# Side-chain changes in a nanobody designed against gamma-glutamyl-gamma-aminobutyrate hydrolase

The starting design was a 124-residue nanobody that lay against its target, gamma-glutamyl-gamma-aminobutyrate hydrolase, using both its CDR loops and one face of its framework. All structures and shifts in binding described here were computed, and none was checked by experiment.

Target sequence: MTAKQPLIGVPACVRSMDQMPFHVVGDKYVRAVSLGAKGIPVVFPALGDLIPLAEMIDRLDGIMLTGSPSNVHPTRYGQTPTPEAEPHDEWRDETTLPLIELALEHGVPLFAICRGYQELNVALGGTLYPRVHELEGRLDHRAPKVENMDIKYGPRHSVDLTPGGELEKILGVRRIEINSLHWQAIDQVADRLAIEAIAPDGTYEAVSVKGASTFALGVQWHPEYKVRENPASLKMFEAFGDAARQRAEARAQGRLALAV

Starting nanobody sequence: QVQLVESGGGMVQPGGSLRLSCAASGFTLSNYGSSWVRRAPGKGPEWVSTITSKDGKTSYADSVKGRFTISRDNAKNTLYLQMNSLKPEDTALYYCTAFTSAKDSSSYEGDVYWGQGTQVTVSS

The predicted pose of the binder on its target:
Amino acid sequence: MTAKQPLIGVPACVRSMDQMPFHVVGDKYVRAVSLGAKGIPVVFPALGDLIPLAEMIDRLDGIMLTGSPSNVHPTRYGQTPTPEAEPHDEWRDETTLPLIELALEHGVPLFAICRGYQELNVALGGTLYPRVHELEGRLDHRAPKVENMDIKYGPRHSVDLTPGGELEKILGVRRIEINSLHWQAIDQVADRLAIEAIAPDGTYEAVSVKGASTFALGVQWHPEYKVRENPASLKMFEAFGDAARQRAEARAQGRLALAV
Amino acid sequence: QVQLVESGGGMVQPGGSLRLSCAASGFTLSNYGSSWVRRAPGKGPEWVSTITSKDGKTSYADSVKGRFTISRDNAKNTLYLQMNSLKPEDTALYYCTAFTSAKDSSSYEGDVYWGQGTQVTVSS
């Protein structure tokens, strides 16, 4: 008997297409929810306080925050806007930043990827570097300048996993190879976050939320890309999916108990 | 064999000093950026300091600025971390890294090397 599939919310980005705003999510993310986490992806619009986010999360079994070409607005982490921090997506910021606190408060499984990882840090009080490759002595964390997507999302460097951390528990190893497609990086880590992975140049690459009641993990790389072709990526999505299934089962049992 | 080997750790009282060494073999350290990273008991890794490949520019975590100094001796192919005014919170396993920096690479592939670490314990 197959367990009931969880509903996993994926907040959209707002992008202009033919001069009109669209609420979009990259195909790779919705596929990773379906094929990796074994959940039902539910894309929802980035409408900030125009929708009651608490009511939204009550109907969801998990939340995945995606990567994006846009950057968190610098004023969200106490910095002055600069051209190198563009482009922005303020509707997304007004949606995902408060959503993170709500998800954590209400025990909703949370998987934050790339921009989502940066949003997790900012929402909890941390800061970002706008262009990590311009800092002295750093790896170039940007995507390779190639057209082949398998090469662009292919392995770029290793990260050291925190011994005894949530990622090591999920993966069973101390070091993995990751892809790297980012301009920004965590500068100051929020106090509520534990470091889960570090690059050799000192760039923090993964975090977990201290004391979380469920799965609450952020990663700077892209485990969603062809999720079933990367064993480490698949394990992360399976752990996320397992947490979401636990929430879905608790919800269903509570509804059945109320109907009795 | 390509490796990074740390030494110079030990037990020291608060306010004391230590100098860590990281000897590279099998490659030329000055062609790479290098960092010190530390891991305190029960905590995740913390970046400490970086020195660039060629021009030797240095950077430091706020927690160690003014107390620690990273340097490299190219003739000895060795990275150093001079640690002064040590505090109990500096107690950690310290390990070094070497990596191809953004300024030295035009490709998506670069070398990454990790050391095994040397223990520093600061206690009364």
């Amino acid at each position: 008997m197959t367990a009931k599939q969880p509903l996993i919310g994926v907040p959209a980005c707002v992008r202009s297409m033919d001069q009109m705003p669209f609420h979009v999510v990259g195909d790779k993310y919705v596929r990773a929810v379906s094929l990796g986490a074994k959940g039902i992806p539910v894309v929802f619009p980035a409408l900030g306080d125009l929708i009651p986010l608490a009511e939204m999360i009550d109907r969801l079994d998990g939340i995945m925050l995606t990567g994006s070409p846009s950057n968190v607005h610098p004023t969200r982490y106490g910095q002055t806007p600069t051209p190198e921090a563009e482009p922005h997506d303020e509707w997304r910021d007004e949606t995902t930043l408060p959503l993170i606190e709500l998800a954590l408060e209400h025990g909703v499984p949370l998987f934050a990827i790339c921009r989502g990882y940066q949003e997790l840090n900012v929402a909890l009080g941390g800061t970002l570097y706008p262009r990590v490759h311009e800092l002295e002595g750093r790896l170039d964390h940007r995507a390779p300048k190639v057209e082949n997507m398998d090469i662009k999302y292919g392995p770029r460097h290793s990260v050291d996993l925190t011994p005894g951390g949530e990622l090591e528990k999920i993966l069973g190893v101390r070091r993995i190879e990751i892809n790297s497609l980012h301009w920004q990086a965590i500068d100051q880590v929020a106090d509520r976050l534990a470091i889960e992975a570090i690059a050799p140049d000192g760039t923090y690459e993964a975090v977990s939320v201290k004391g979380a009641s469920t799965f609450a993990l952020g990663v700077q790389w892209h485990p969603e890309y062809k999720v079933r072709e990367n064993p480490a990526s698949l394990k992360m999505f399976e752990a996320f999916g397992d947490a979401a299934r636990q929430r879905a089962e608790a919800r269903a049992q509570g509804r059945l108990a109320l109907a009795v | 064999q390509v490796q990074l080997v740390e030494s110079g750790g030990g037990m020291v009282q608060p306010g004391g000093s230590l100098r860590l060494s990281c000897a590279a073999s099998g490659f030329t350290l000055s062609n790479y950026g290098s960092s010190w990273v530390r891991r305190a008991p029960g905590k995740g890794p913390e970046w400490v300091s970086t020195i660039t490949s060629k021009d030797g520019k240095t950077s430091y975590a706020d927690s160690v600025k003014g107390r620690f100094t990273i340097s490299r001796d190219n003739a000895k192919n060795t990275l150093y971390l001079q640690m002064n005014s040590l505090k109990p919170e500096d107690t950690a396993l310290y390990y070094c890294t070497a990596f191809t920096s953004a300024k030295d690479s035009s490709s998506y592939e670069g070398d990454v090397y990790w050391g095994q670490g040397t223990q520093v314990t600061v206690s009364s």

Residues were numbered sequentially along each chain, without an antibody numbering scheme. In the nanobody framework, V37 and P45 covered target I198, R39 and Y95 bonded to target D160, and W114 lay across a patch that included target V159, A199 and P200. CDR2 sat beside target E136 and G137. In CDR3, T97, F99 and V112 gathered around target P200, while Y108 reached target P144, I151 and R156.

## S35→K

The first mutant placed lysine at CDR1 position 35, where serine had only grazed target P200 and D201. In the S35→K mutant, predicted recognition of the target was far poorer than in the starting design. The complex could not be modelled reliably. Although lysine might in principle pair with target D201, there was probably too little room for its long side chain.

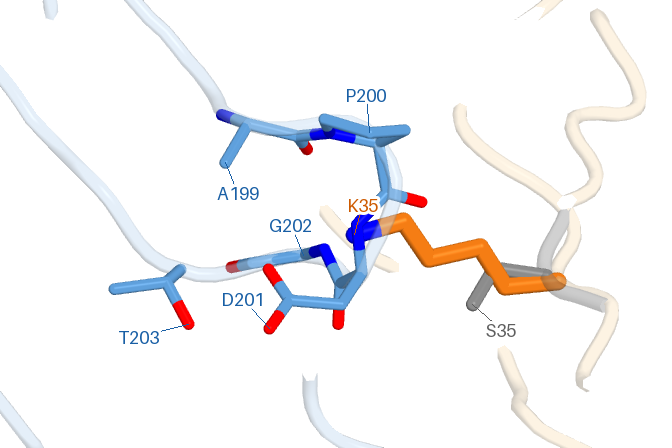
S35→K laid onto the earlier design's pose, with the old side chain in gray, the new one in orange and target residues A199 to T203 in blue. These views use one predicted model apiece and draw its polar contacts as dashes; the text counts only contacts that most of the models share.

## S35→H

The same nanobody serine, at the edge of target P200 and D201, was next changed to histidine. Binding of this mutant was predicted to be much weaker than that of the starting design. Again no dependable pose emerged. Similar results from two chemically different, larger residues suggested a limit on size, and serine was retained.

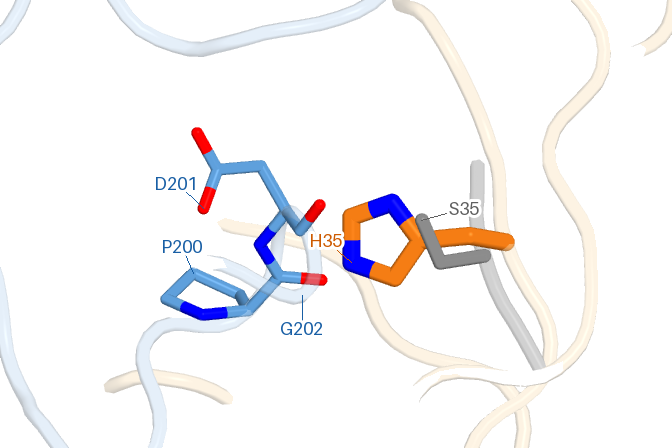
S35→H superimposed on the earlier design's pose, with target P200, D201 and G202.

## G110→Q

Glutamine replaced G110, a CDR3 residue with no persistent target contact. Per the model, G110→Q greatly enhanced recognition, and this mutant became the best design so far. The glutamine rested against target L139, D140 and R156 and hydrogen-bonded to the D140 backbone, while nanobody Y108 lost its packing against target R156. The new side chain apparently filled a space that glycine had left empty, with an amide suited to its polar surroundings.

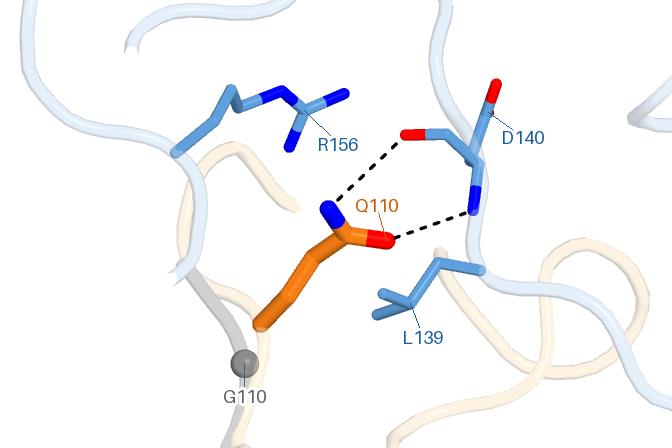
G110→Q with target L139, D140 and R156.

## T52→Y/A102→W

This mutant introduced aromatic residues at nanobody T52, which had contacted target E136, and at nanobody A102, which had touched target H133 and D140 and shared a backbone hydrogen bond with target R138. Predicted recognition was far poorer than in the best design so far, and both changes were dropped. No reliable arrangement of the complex was obtained. Either large ring could have crowded the target loop, but their effects were not separated.

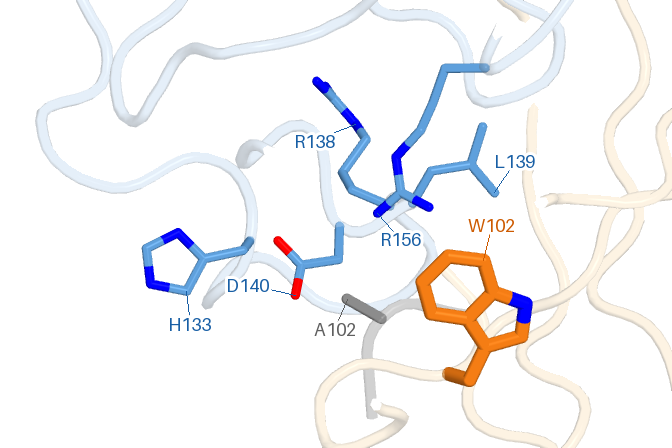
A102→W with target H133, R138, L139, D140 and R156.

## K57→R/A102→V

Nanobody K57, in marginal contact with target E136, became arginine, and nanobody A102, beside target H133, R138 and D140, became valine. Computed binding was on par with that of the best design so far, so neither change was kept. Valine preserved the alanine's contacts, including the backbone hydrogen bond. Arginine formed a salt bridge with target E136, but nanobody K103 lost its own bridge to that residue, so one ion pair may simply have replaced another.

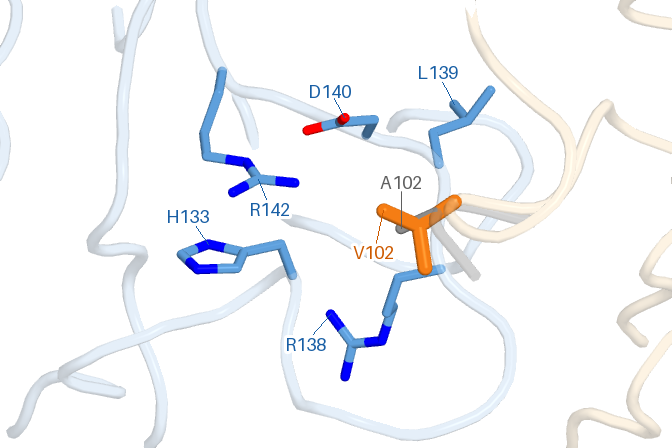
A102→V with target H133, R138, L139, D140 and R142.

## G33→N/S101→N

Asparagine replaced both nanobody G33, which had no lasting target contact, and nanobody S101, which brushed target R138. Per the model, G33→N/S101→N enhanced recognition, and the pair was carried forward alongside G110→Q. Nanobody N33 now lay against target G137, whereas N101 remained as peripheral as the serine had been. The added CDR1 contact was a plausible source of the gain, although neither change was examined alone.

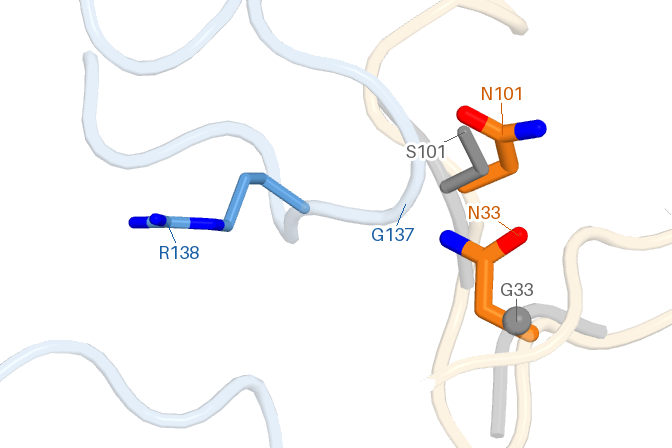
G33→N/S101→N with target G137 and R138.

## F99→L/Q110→W

Leucine replaced nanobody F99, which had spanned target G137, R138, L139, P200 and D201, and tryptophan replaced nanobody Q110, which had met target L139, D140 and R156. In this mutant, predicted recognition was much poorer than in the best design so far, and the pair was discarded.

Leucine reached only target L139 and D201. Tryptophan added contact with target H157 but lacked the hydrogen bond to the target D140 backbone. Nanobody A102 also lost its hold on target R138 and D140, and nanobody K103 its salt bridge to target E136. Reduced coverage at position 99, the missing bond at position 110 and a shifted CDR3 could each have contributed.

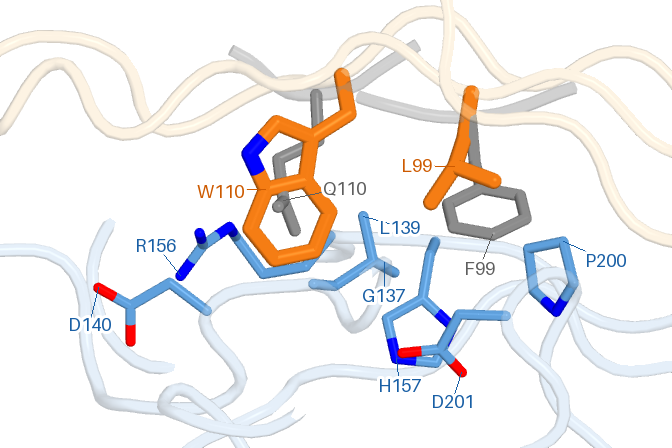
F99→L/Q110→W with target G137, L139, D140, R156, H157, P200 and D201.

## E109→I

In CDR3, E109 had made no consistent contact with the target and was changed to isoleucine. The mutant's predicted binding matched that of the best design so far, which remained in place. Isoleucine did not engage the target either, which probably explained the tolerance. A new backbone hydrogen bond from nanobody S107 to target R156 brought no evident benefit.

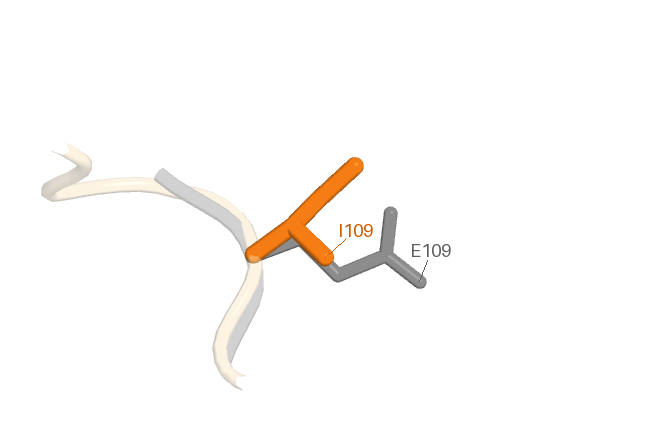
E109→I, with no target residue near enough to be drawn.

## S35→P/T97→G

Proline replaced nanobody S35, at the fringe of target P200 and D201, and glycine replaced nanobody T97, which had pressed against target P200 and hydrogen-bonded to its backbone. Per the model, S35→P/T97→G severely impaired recognition, and it was not retained.

The new proline only skimmed target P200, and the glycine made no stable contact. Nanobody P45, T50 and W114 also lost their packing against target I195, G137 and V159, respectively. Removing the threonine's bond, or placing proline and glycine in a region that normally forms β-strands, may have unsettled the wider binding face.

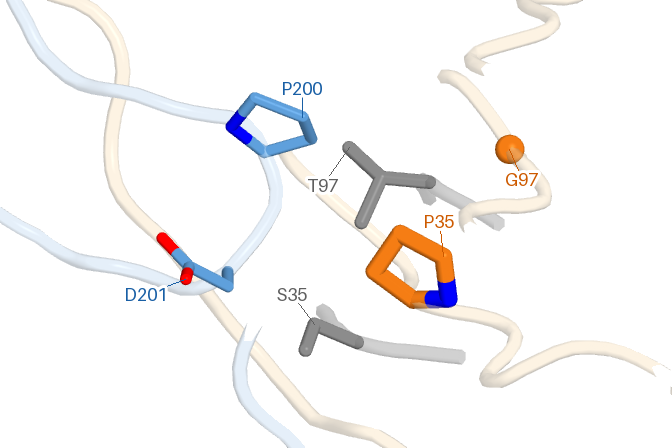
S35→P/T97→G with target P200 and D201.

## S105→T

Threonine replaced S105, a CDR3 residue without a regular partner on the target. In the S105→T mutant, predicted recognition was about equal to that of the best design so far, and serine was kept. Threonine likewise found no partner, so its extra methyl group presumably had little to act on.

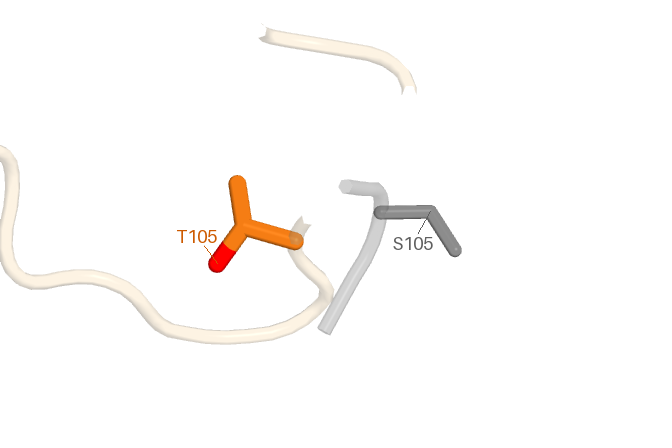
S105→T, with no target residue within drawing range.

## N33→Y/F99→E

Nanobody N33, against target G137, became tyrosine, while nanobody F99, between the target loops bearing L139 and P200, became glutamate. Binding of this mutant was predicted to be far weaker than that of the best design so far, and it was set aside. The nanobody could not be placed with confidence. Exchanging a phenyl ring for a negative charge beside target D201 was probably costly, though the bulk of the tyrosine may also have mattered.

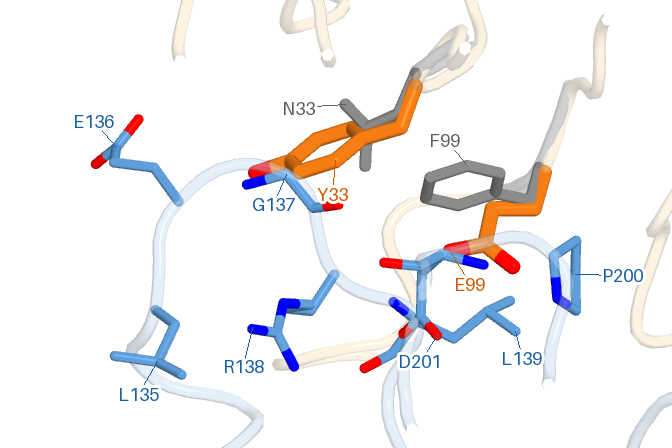
N33→Y/F99→E laid onto the earlier design's pose, with target L135 to L139, P200 and D201.

## F99→R/V112→N

Arginine was placed at nanobody F99 and asparagine at nanobody V112. Both original residues had contacted target L139 and P200, and the valine also met target H157. Per the model, F99→R/V112→N strongly impaired recognition, leaving the best design so far unchanged. No trustworthy pose was available for inspection. The site probably needed nonpolar cover over target L139 and P200 more than a positive charge near target D201, but the loss could not be assigned to either change.

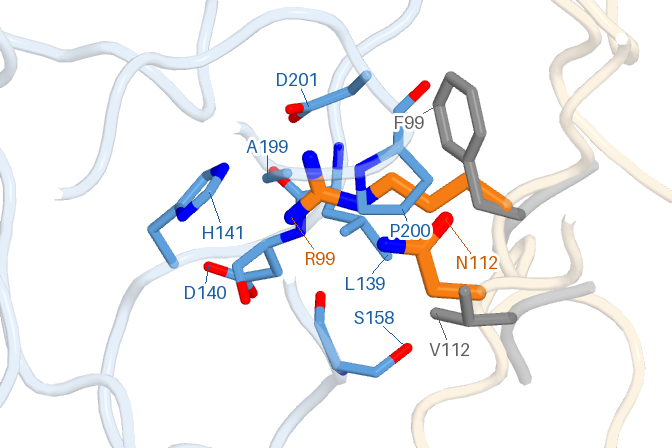
F99→R/V112→N overlaid on the earlier design's pose, with target residues including L139, D140, S158, P200 and D201.

## T52→N

In CDR2, T52 had rested against target E136 and was changed to asparagine. In this mutant, predicted recognition was poorer than in the best design so far, so threonine stayed. Asparagine made a hydrogen bond to target E136 in place of the earlier packing. Such a bond must compete with water, and it may not have repaid the loss of the compact, branched threonine.

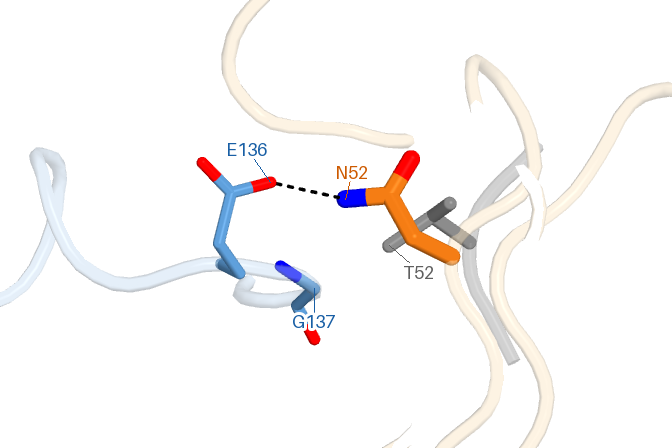
T52→N with target E136 and G137.

## N101→E/Q110→Y

Glutamate replaced nanobody N101, which lightly touched target R138, and tyrosine replaced nanobody Q110, which lay against target L139, D140 and R156 and bonded to the D140 backbone. Computed binding was stronger than that of the best design so far, and both changes were carried forward.

Tyrosine kept the glutamine's contacts, added target H157, and formed hydrogen bonds with target R156, including one between backbones. Glutamate only grazed target L139. Nanobody N33 gained a hydrogen bond to the target G137 backbone, and nanobody K57 and E109 settled against target E136 and P155, respectively. In exchange, nanobody F99 left target G137 and R138, and nanobody A102 lost its backbone bond to target R138.

Unlike the earlier tryptophan, tyrosine supplied an aromatic surface while preserving the bond to target D140. This offered a likely explanation, although each aromatic residue had been accompanied by a second change.

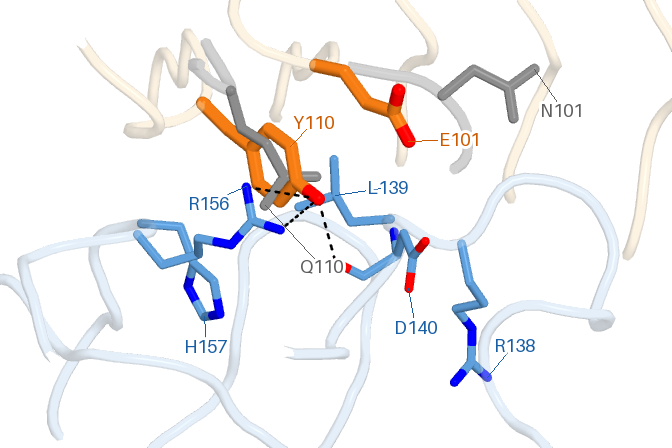
N101→E/Q110→Y with target R138, L139, D140, R156 and H157.

## T50→S

Serine replaced T50 of CDR2, which by now made only faint contact with target G137 and D201. Per the model, T50→S left recognition essentially intact, and the change was not adopted. Serine retained a glancing contact with target D201, suggesting that the threonine methyl group had contributed little.

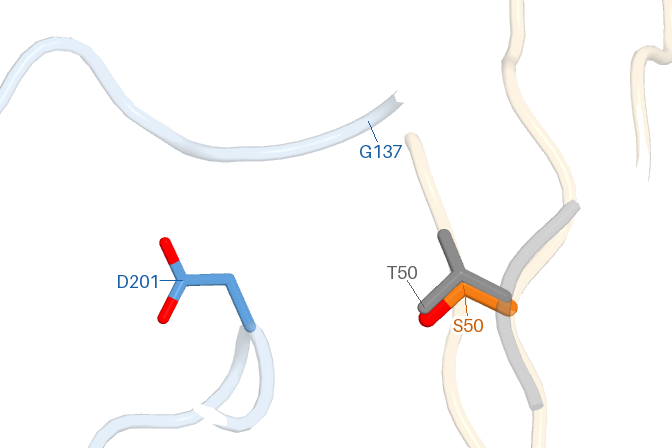
T50→S with target G137 and D201.

## The resulting design and the target's preferences

The best design overall carried G33→N/S101→E/G110→Y relative to the start. It was predicted to bind far better than the starting design, and its interface was modelled with confidence.

Final nanobody sequence: QVQLVESGGGMVQPGGSLRLSCAASGFTLSNYNSSWVRRAPGKGPEWVSTITSKDGKTSYADSVKGRFTISRDNAKNTLYLQMNSLKPEDTALYYCTAFTEAKDSSSYEYDVYWGQGTQVTVSS

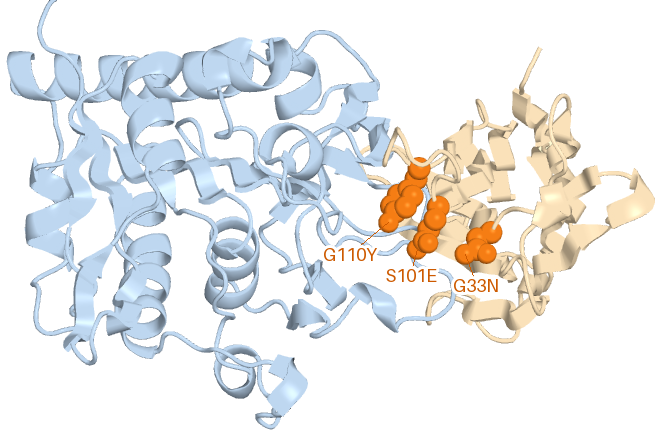
The whole final complex, with the target in pale blue, the nanobody in pale orange and side chains that differ from the start as orange spheres.

The predictions favored a binder that surrounded target P200 with F99, V112 and a hydrogen-bonding T97. They also favored a side chain at binder position 110 that filled the space by target L139 and R156 while bonding to the target D140 backbone, as glutamine and tyrosine did. Asparagine at binder position 33 appeared to suit target G137. Framework residues V37, P45, W47 and W114 supplied packing, and R39 and Y95 paired with target D160, although none of these was varied.

The predictions disfavored large side chains at binder position 35 and asparagine at position 52. From paired changes, they also argued against replacing F99, introducing proline and glycine at positions 35 and 97, or placing bulky rings at positions 52 and 102. The changes tried at the loosely engaged binder positions 50, 105 and 109 were tolerated but offered no predicted gain.